Side-chain swaps in a minibinder against a barstar domain protein

The target is a barstar (barnase inhibitor) domain-containing protein from unclassified Betaproteobacteria.

Target sequence, possibly one domain of the protein: MDTLGAMLSDPGRAGVYHLTREPWEVAAAAGAADLACFRIDIGRAHDKADFLDHIAKAMGFPQWFAGNRDALADCLKDLSWLPGKGWVVVLEKSKHFGAGHRAEFEQAMDLMAEIADFWRAQNRPFWTLVGGPEGWSPGFAPMPAEAGNA

Starting minibinder: QARLRSAAARDRIFRENLPLLRRTLGRKNPSPEDKDRVYRELKRSYPGFTIADFDSFLERFEAQ

In silico complex, binder last:
């Protein structure tokens, strides 16, 4: 398991972060570590409902998914249809929705942080990595330093 | 919290709730909202009931 994969496998470090590695590198490391990885391009999400729909489709939520915040939380606290040691959500092109619908995006990221706490209590990592154009800051800490030096 | 860990337990729960499934989902083209409502009732009644369990119940119910 490489250094990035070791970091992603650690429930204690999981949370909501600014994506500081290439999405393909994250996906490759997650796959090698038996973590389910979802690259979700939200560059054309124009409102909250569309944003939720992008997540639901990418993560394979049941077709009967009700499409609201409570339903999202319930699905993210279950994930029984997604076997693996944990989950990594990479939100790509987040500036359009993240800046244009800032309050709604922040509320969604607060939920993702809550989901990370939920799974951490069960020793499973849940990561949300927020990506966008070069130079844009989503207002989250960069991904933790990779494991290697004590 | 009881968990649905065995095929026998899942089968028993399915059979016990067939009337609920028929009453709510037995009509032509049940809505996603109807399915969500049944899922929530089962989750409340049986600690440890998962979305995967419910998808399996739906598959089994619809195959009849």
């Amino acid at each position: 398991m490489d250094t990035l994969g070791a970091m992603l496998s650690d429930p204690g470090r999981a949370g909501v972060y600014h994506l500081t590695r290439e999405p393909w590198e994250v996906a490759a490391a997650a796959g090698a570590a038996d973590l389910a990885c979802f690259r979700i391009d939200i560059g054309r999400a124009h409102d909250k409902a569309d944003f939720l729909d992008h997540i639901a489709k990418a993560m394979g939520f049941p077709q009967w998914f009700a499409g609201n915040r409570d339903a999202l939380a319930d699905c993210l606290k279950d994930l029984s249809w997604l076997p693996g040691k944990g989950w990594v959500v990479v939100l790509e092109k987040s500036k359009h929705f993240g800046a244009g619908h800032r309050a709604e995006f922040e509320q969604a990221m607060d939920l993702m942080a809550e989901i990370a706490d939920f799974w951490r209590a069960q020793n499973r990592p849940f990561w949300t990595l927020v990506g966008g154009p070069e130079g844009w800051s989503p207002g989250f800490a960069p991904m933790p330093a990779e494991a290697g030096n004590a | 919290q009881a968990r649905l860990r065995s095929a026998a337990a899942r089968d028993r729960i399915f059979r016990e709730n067939l009337p609920l499934l028929r009453r709510t989902l037995g009509r032509k083209n049940p809505s996603p909202e109807d399915k969500d409502r049944v899922y929530r009732e089962l989750k409340r009644s049986y600690p440890g009931f998962t979305i995967a369990d419910f998808d399996s119940f739906l598959e089994r119910f619809e195959a009849q």

Nothing here has been measured in an assay; all structures and effects on binding are a model's predictions.

The first mutant, I51T+D55E, is predicted to bind worse than the starting design, which remains the incumbent. Both swaps lie in binder helix 3. There I51 nestles among target P62, W64, C75, D78 and W81, with a backbone hydrogen bond to D78, while binder D55 hydrogen-bonds to target W64. The mutant cannot be placed reliably on the target, so its contacts are unknown. A smaller, polar threonine may suit that largely hydrophobic pocket poorly, but this pair does not separate the effects of the swaps.

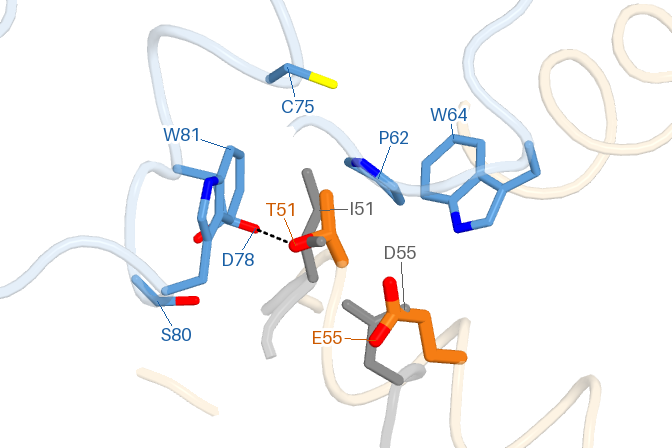
I51T+D55E beside target P62, W64, C75, D78 and W81, with old side chains in gray, new ones in orange and target residues in blue. Dashes in these pictures mark polar contacts in a single prediction; the text follows the consensus of the predictions, so the two can differ.

F54L, also in helix 3, comes out level in the prediction and is not kept. Leucine rests against target W64 as phenylalanine does, suggesting that this contact needs no aromatic ring. Elsewhere, binder P32 and E33 gain contact with target A66, and binder Y39 trades target W64 for D74.

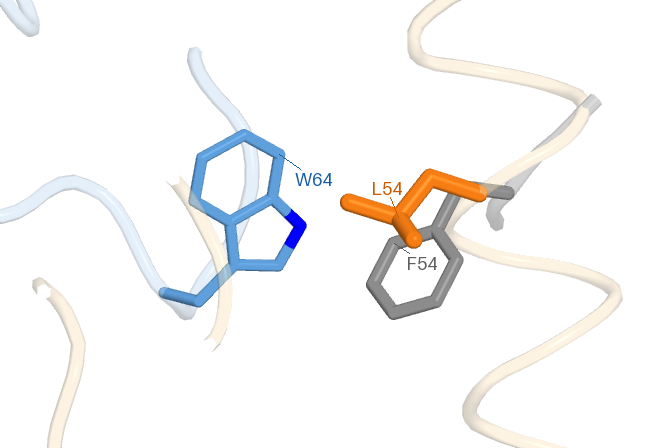
F54L next to target W64.

K35Y, in helix 2, is expected to enhance affinity and becomes the incumbent. Both side chains lie against target W64, but tyrosine offers a flat ring in place of a flexible, charged chain, which probably makes it a better partner for the indole. Binder P32 also shifts from target W64 to A66, and binder E33 reaches A66 too.

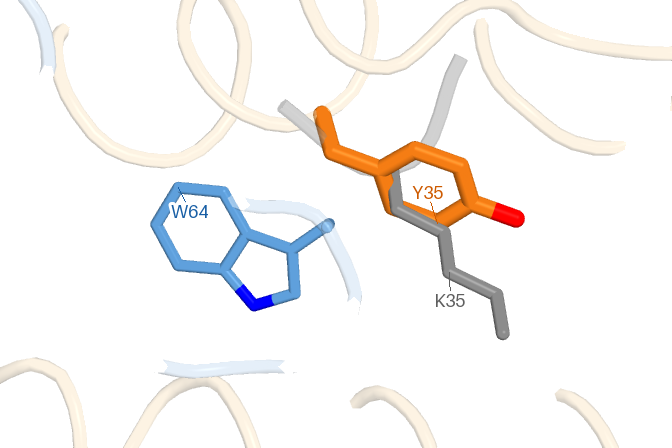
K35Y next to target W64.

The neighbouring swap D36V is inferior by the score and is dropped. Binder D36 touches target W64 and sits close to the like charge of target D74. Valine keeps the W64 contact and removes that repulsion, so the result is not easily explained. Binder E33 does lose its contact with target A66, and a beta-branched residue may sit poorly in helix 2.

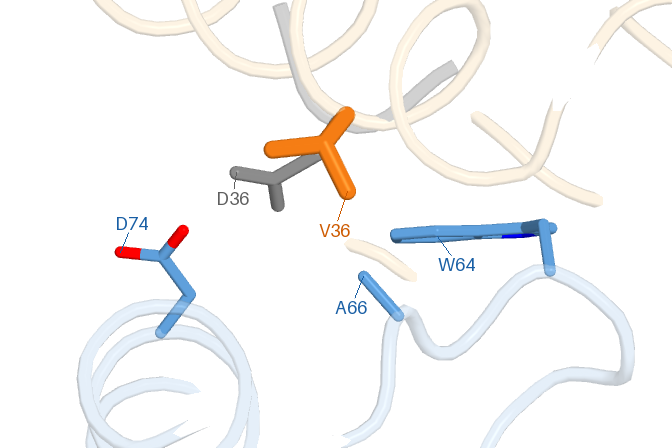
D36V with target W64, A66 and D74.

At the same position, D36F is predicted to bind better and is carried forward alongside K35Y. Phenylalanine also removes the negative charge, but it extends beyond target W64 to D70, A71 and D74. The comparison with valine suggests that neutralizing this position is not enough, and that the gain comes from a side chain large enough to span the target's loop and its adjacent helix.

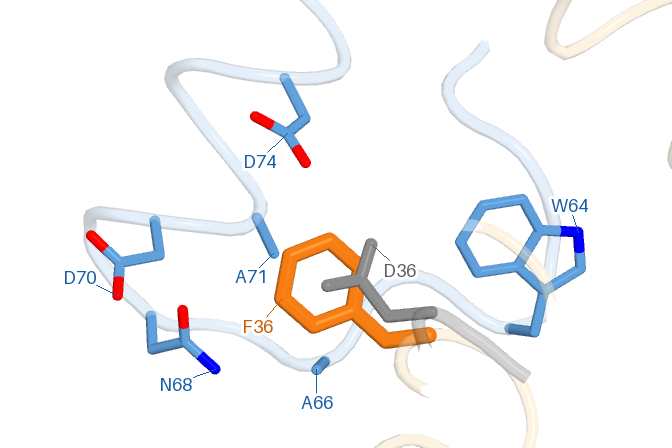
D36F with target W64, D70, A71 and D74.

L58S, in helix 3, comes out behind in the prediction, so leucine stays. Binder L58 only grazes target W64, and serine makes no lasting contact with the target, although binder P32 returns to W64. Even a marginal hydrophobic contact may be useful, or leucine may support the binder's own helix better than serine does.

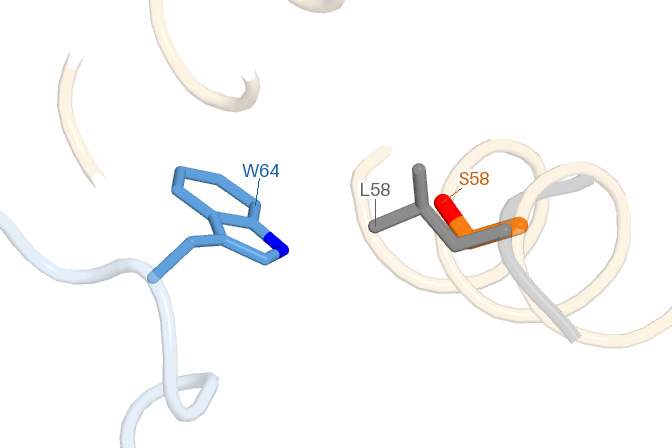
L58S near target W64.

The mutant F36Y+D55L is about equal by the score, and neither swap is retained. Binder Y36 keeps target A71 and D74 as neighbours and adds a hydrogen bond to D74, but gives up W64 and D70. Binder L55 cannot make the aspartate's hydrogen bond to target W64 and leans on P62 instead, while binder P32 picks up W64. Gains and losses may cancel, though the share of each swap is unknown.

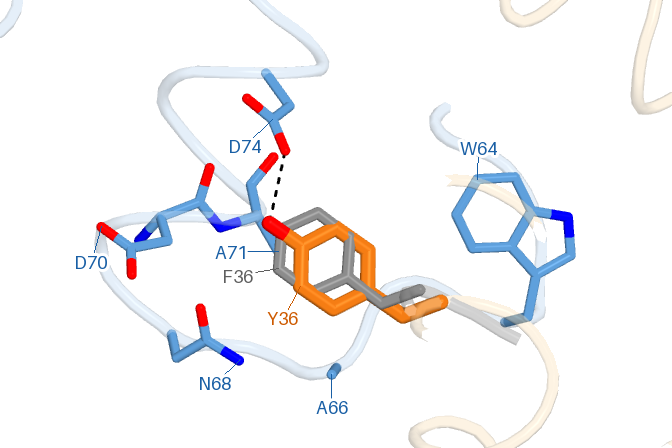
The F36Y swap with target W64, D70, A71 and D74.

I51S is predicted to bind far worse and is discarded. The isoleucine fills the pocket lined by target P62, W64, C75, D78 and W81, whereas the serine mutant has no trustworthy bound arrangement. Because this swap stands alone, the loss belongs to position 51. Serine could still make a backbone hydrogen bond to target D78, so the missing ingredient is most likely hydrophobic bulk. That reading also fits the earlier mutant containing threonine.

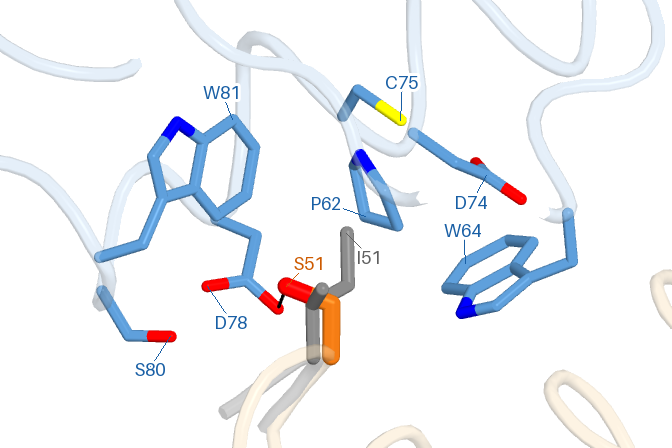
I51S among target P62, W64, C75, D78 and W81.

P32G+D55E comes out ahead in the prediction, and both swaps join the incumbent. In helix 2, binder P32 rests on target A66, while glycine only brushes W64 and A66. In helix 3, the longer E55 preserves the hydrogen bond to target W64. Binder F36 now also reaches target F65, A66 and C75, as binder Y39 and I51 lose contact with W64. The pair may let F36 settle more fully against the target, but neither swap can take the credit alone. Since D55E is tolerated here, I51T looks the likelier cause of the first mutant's loss.

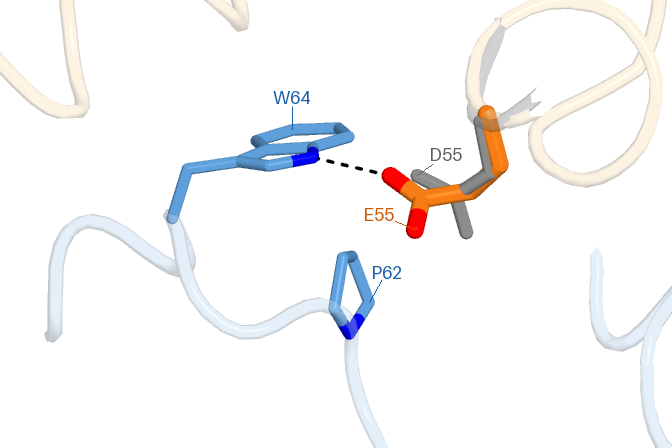
The D55E swap with target P62 and W64.

L58F is expected to reduce affinity sharply and is rejected. In the present incumbent, binder L58 lies against target W64. Phenylalanine holds no stable target contact, although binder I51 regains W64. With both serine and phenylalanine disfavored, this position seems to need leucine's size and shape, and hydrophobicity alone is insufficient. The contacts do not explain why the loss is so large.

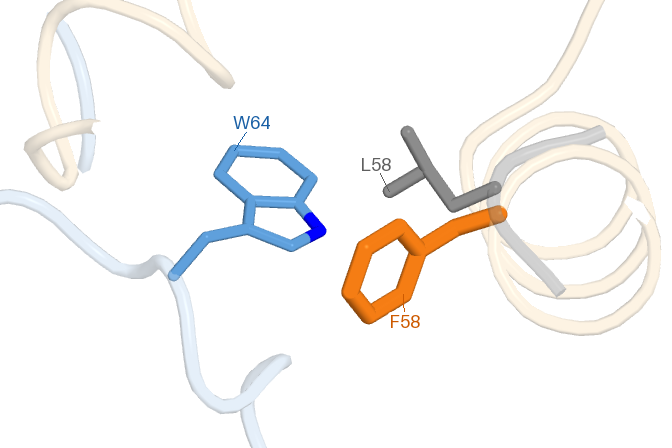
L58F near target W64.

F36Y, now on its own, leaves predicted binding about unchanged, and phenylalanine stays. Tyrosine hydrogen-bonds to target D74 and to the backbone of D70 and A71. It still touches target W64, A71 and D74, but no longer F65, A66 or C75. Binder Y39 gains target W64 and loses a hydrogen bond to D78, and binder L58 leaves W64. The new polar bonds apparently do no more than repay what is given up.

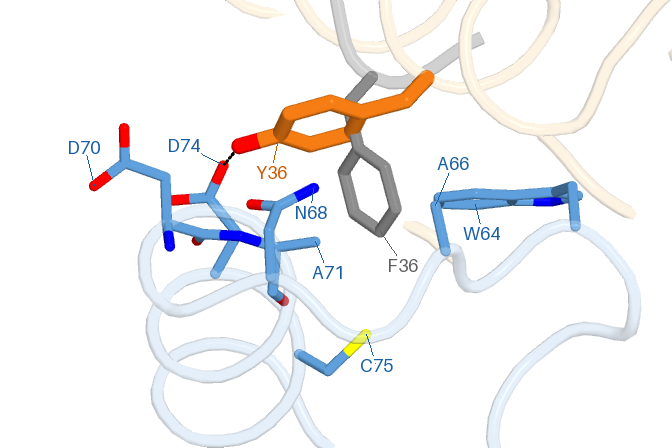
F36Y with target W64, A66, D70, A71, D74 and C75.

R40K, in helix 2, is inferior by the score and is not adopted. Lysine keeps the arginine's salt bridge to target D74 and also presses against that residue. However, binder F36 loses target F65, A66 and C75 while gaining D70, and binder Y39 gains W64. Positive charge is thus only part of the requirement. Arginine's longer reach and broad guanidinium group may hold the helix where F36 fits best.

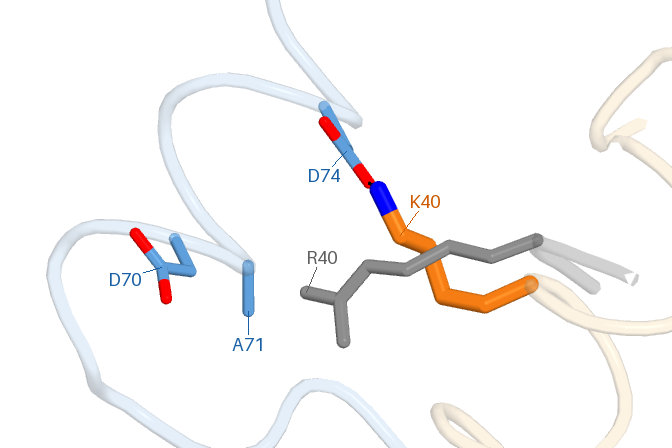
R40K with target D70, A71 and D74.

F54L, made this time in the current incumbent, is superior by the score and is kept. Leucine again replaces phenylalanine against target W64, and now binder I51 recovers its own contact with that tryptophan. The smaller side chain may leave room for I51 to close in. In the starting design I51 already touches W64, which could explain why the same swap is neutral there. The value of a swap can depend on the swaps that precede it.

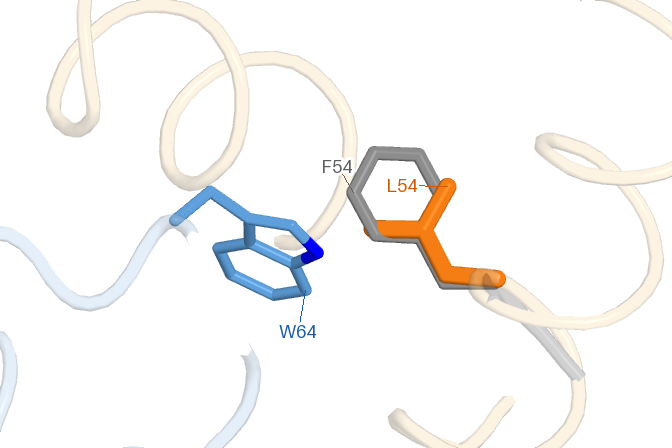
F54L beside target W64.

K28P makes no appreciable difference to predicted binding and is set aside. The position lies in a binder loop, where neither lysine nor proline maintains contact with the target. The loop appears to tolerate both the lost charge and the stiffer backbone.

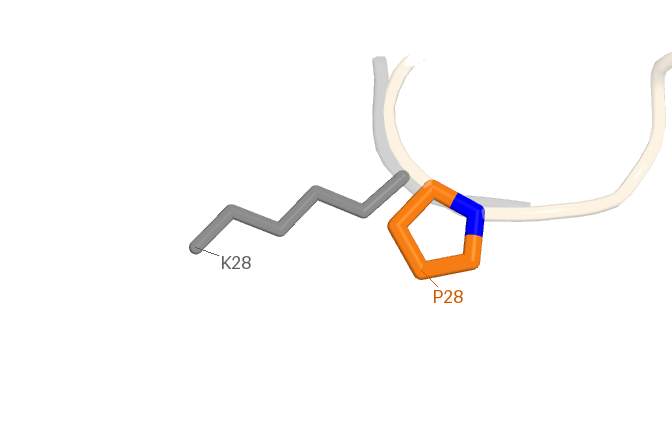
K28P, with no target residue close enough to be drawn.

Q1S+F61L finishes roughly even in the prediction, so the incumbent stands. Position 1 is at the binder's amino terminus and position 61 is in helix 3. Neither engages the target consistently before or after the swaps, which fits the lack of an effect.

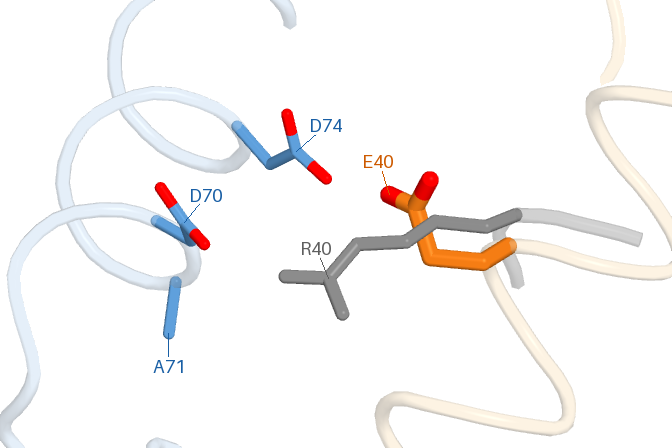
The Q1S swap, with no target residue near enough to show.

R40E is predicted to bind far worse, and arginine is retained. The salt bridge with target D74 gives way to a pair of nearby negative charges, and binder F36 again loses target F65, A66 and C75. Lysine disturbs the same F36 contacts but keeps the bridge, so charge reversal probably accounts for the heavier penalty here.

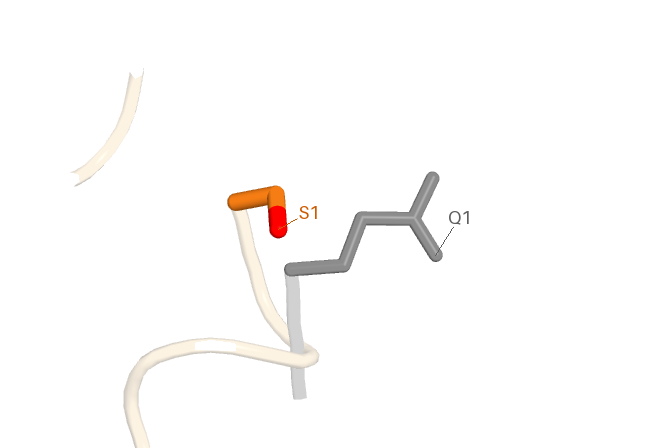
R40E with target D70, A71 and D74.

E33R, in helix 2, comes out far behind in the prediction and is not kept. Binder E33 only skims target A66 and N68, and arginine skims A66 alone, a difference too small to explain the result. Binder F36, however, shifts toward target D70 and away from F65, A66 and C75. The damage may therefore be indirect, arising from how helix 2 sits on the target.

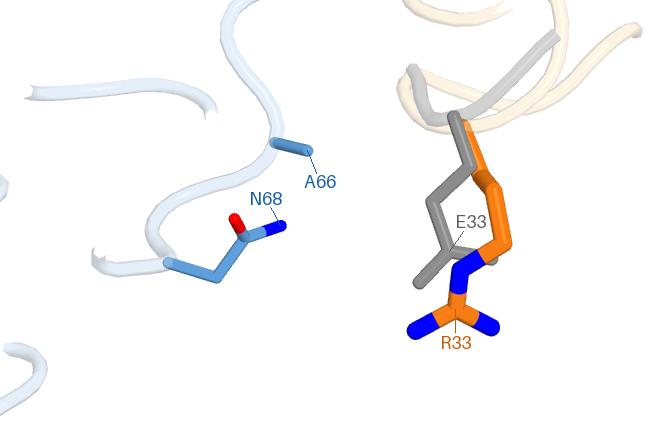
E33R with target A66 and N68.

The best design overall carries P32G+K35Y+D36F+F54L+D55E. It is predicted to bind far better than the starting design, and its interface is modelled with confidence.

Final sequence: QARLRSAAARDRIFRENLPLLRRTLGRKNPSGEDYFRVYRELKRSYPGFTIADLESFLERFEAQ

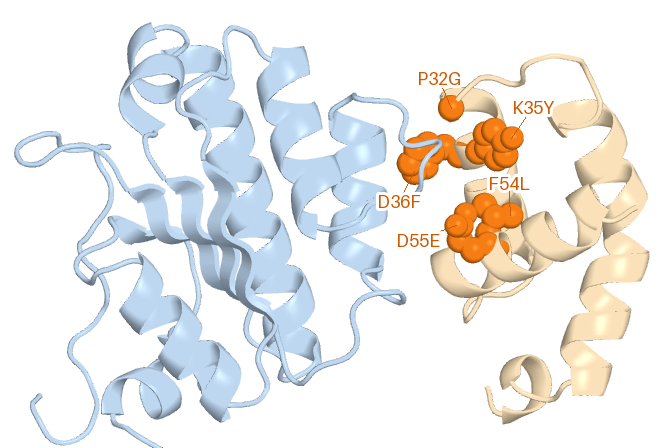
The final complex, with the target in pale blue, the binder in pale orange and side chains that differ from the start as orange spheres.

The predictions favor a binder that surrounds target W64 from two helices. Helix 2 supplies aromatic rings at positions 35 and 36, with F36 spreading across target F65, A66, A71, D74 and C75 as well. Tyrosine does about as well at 36, while aspartate and valine do worse. Helix 3 supplies leucines at 54 and 58 and a hydrogen-bond acceptor at 55, where glutamate is favored in combination with G32. Binder I51 anchors the pocket formed by target P62, W64, C75, D78 and W81, and its neighbours T50 and A52 meet target S80.

Toward the target's acidic helix, the predictions favor arginine at binder position 40, paired with target D74, while binder Y39 lies against D74 and hydrogen-bonds to D78. They disfavor small polar residues at 51, serine or phenylalanine at 58, lysine and especially glutamate at 40, and arginine at 33. The swaps tried away from the interface, at 1, 28 and 61, bring no predicted gain.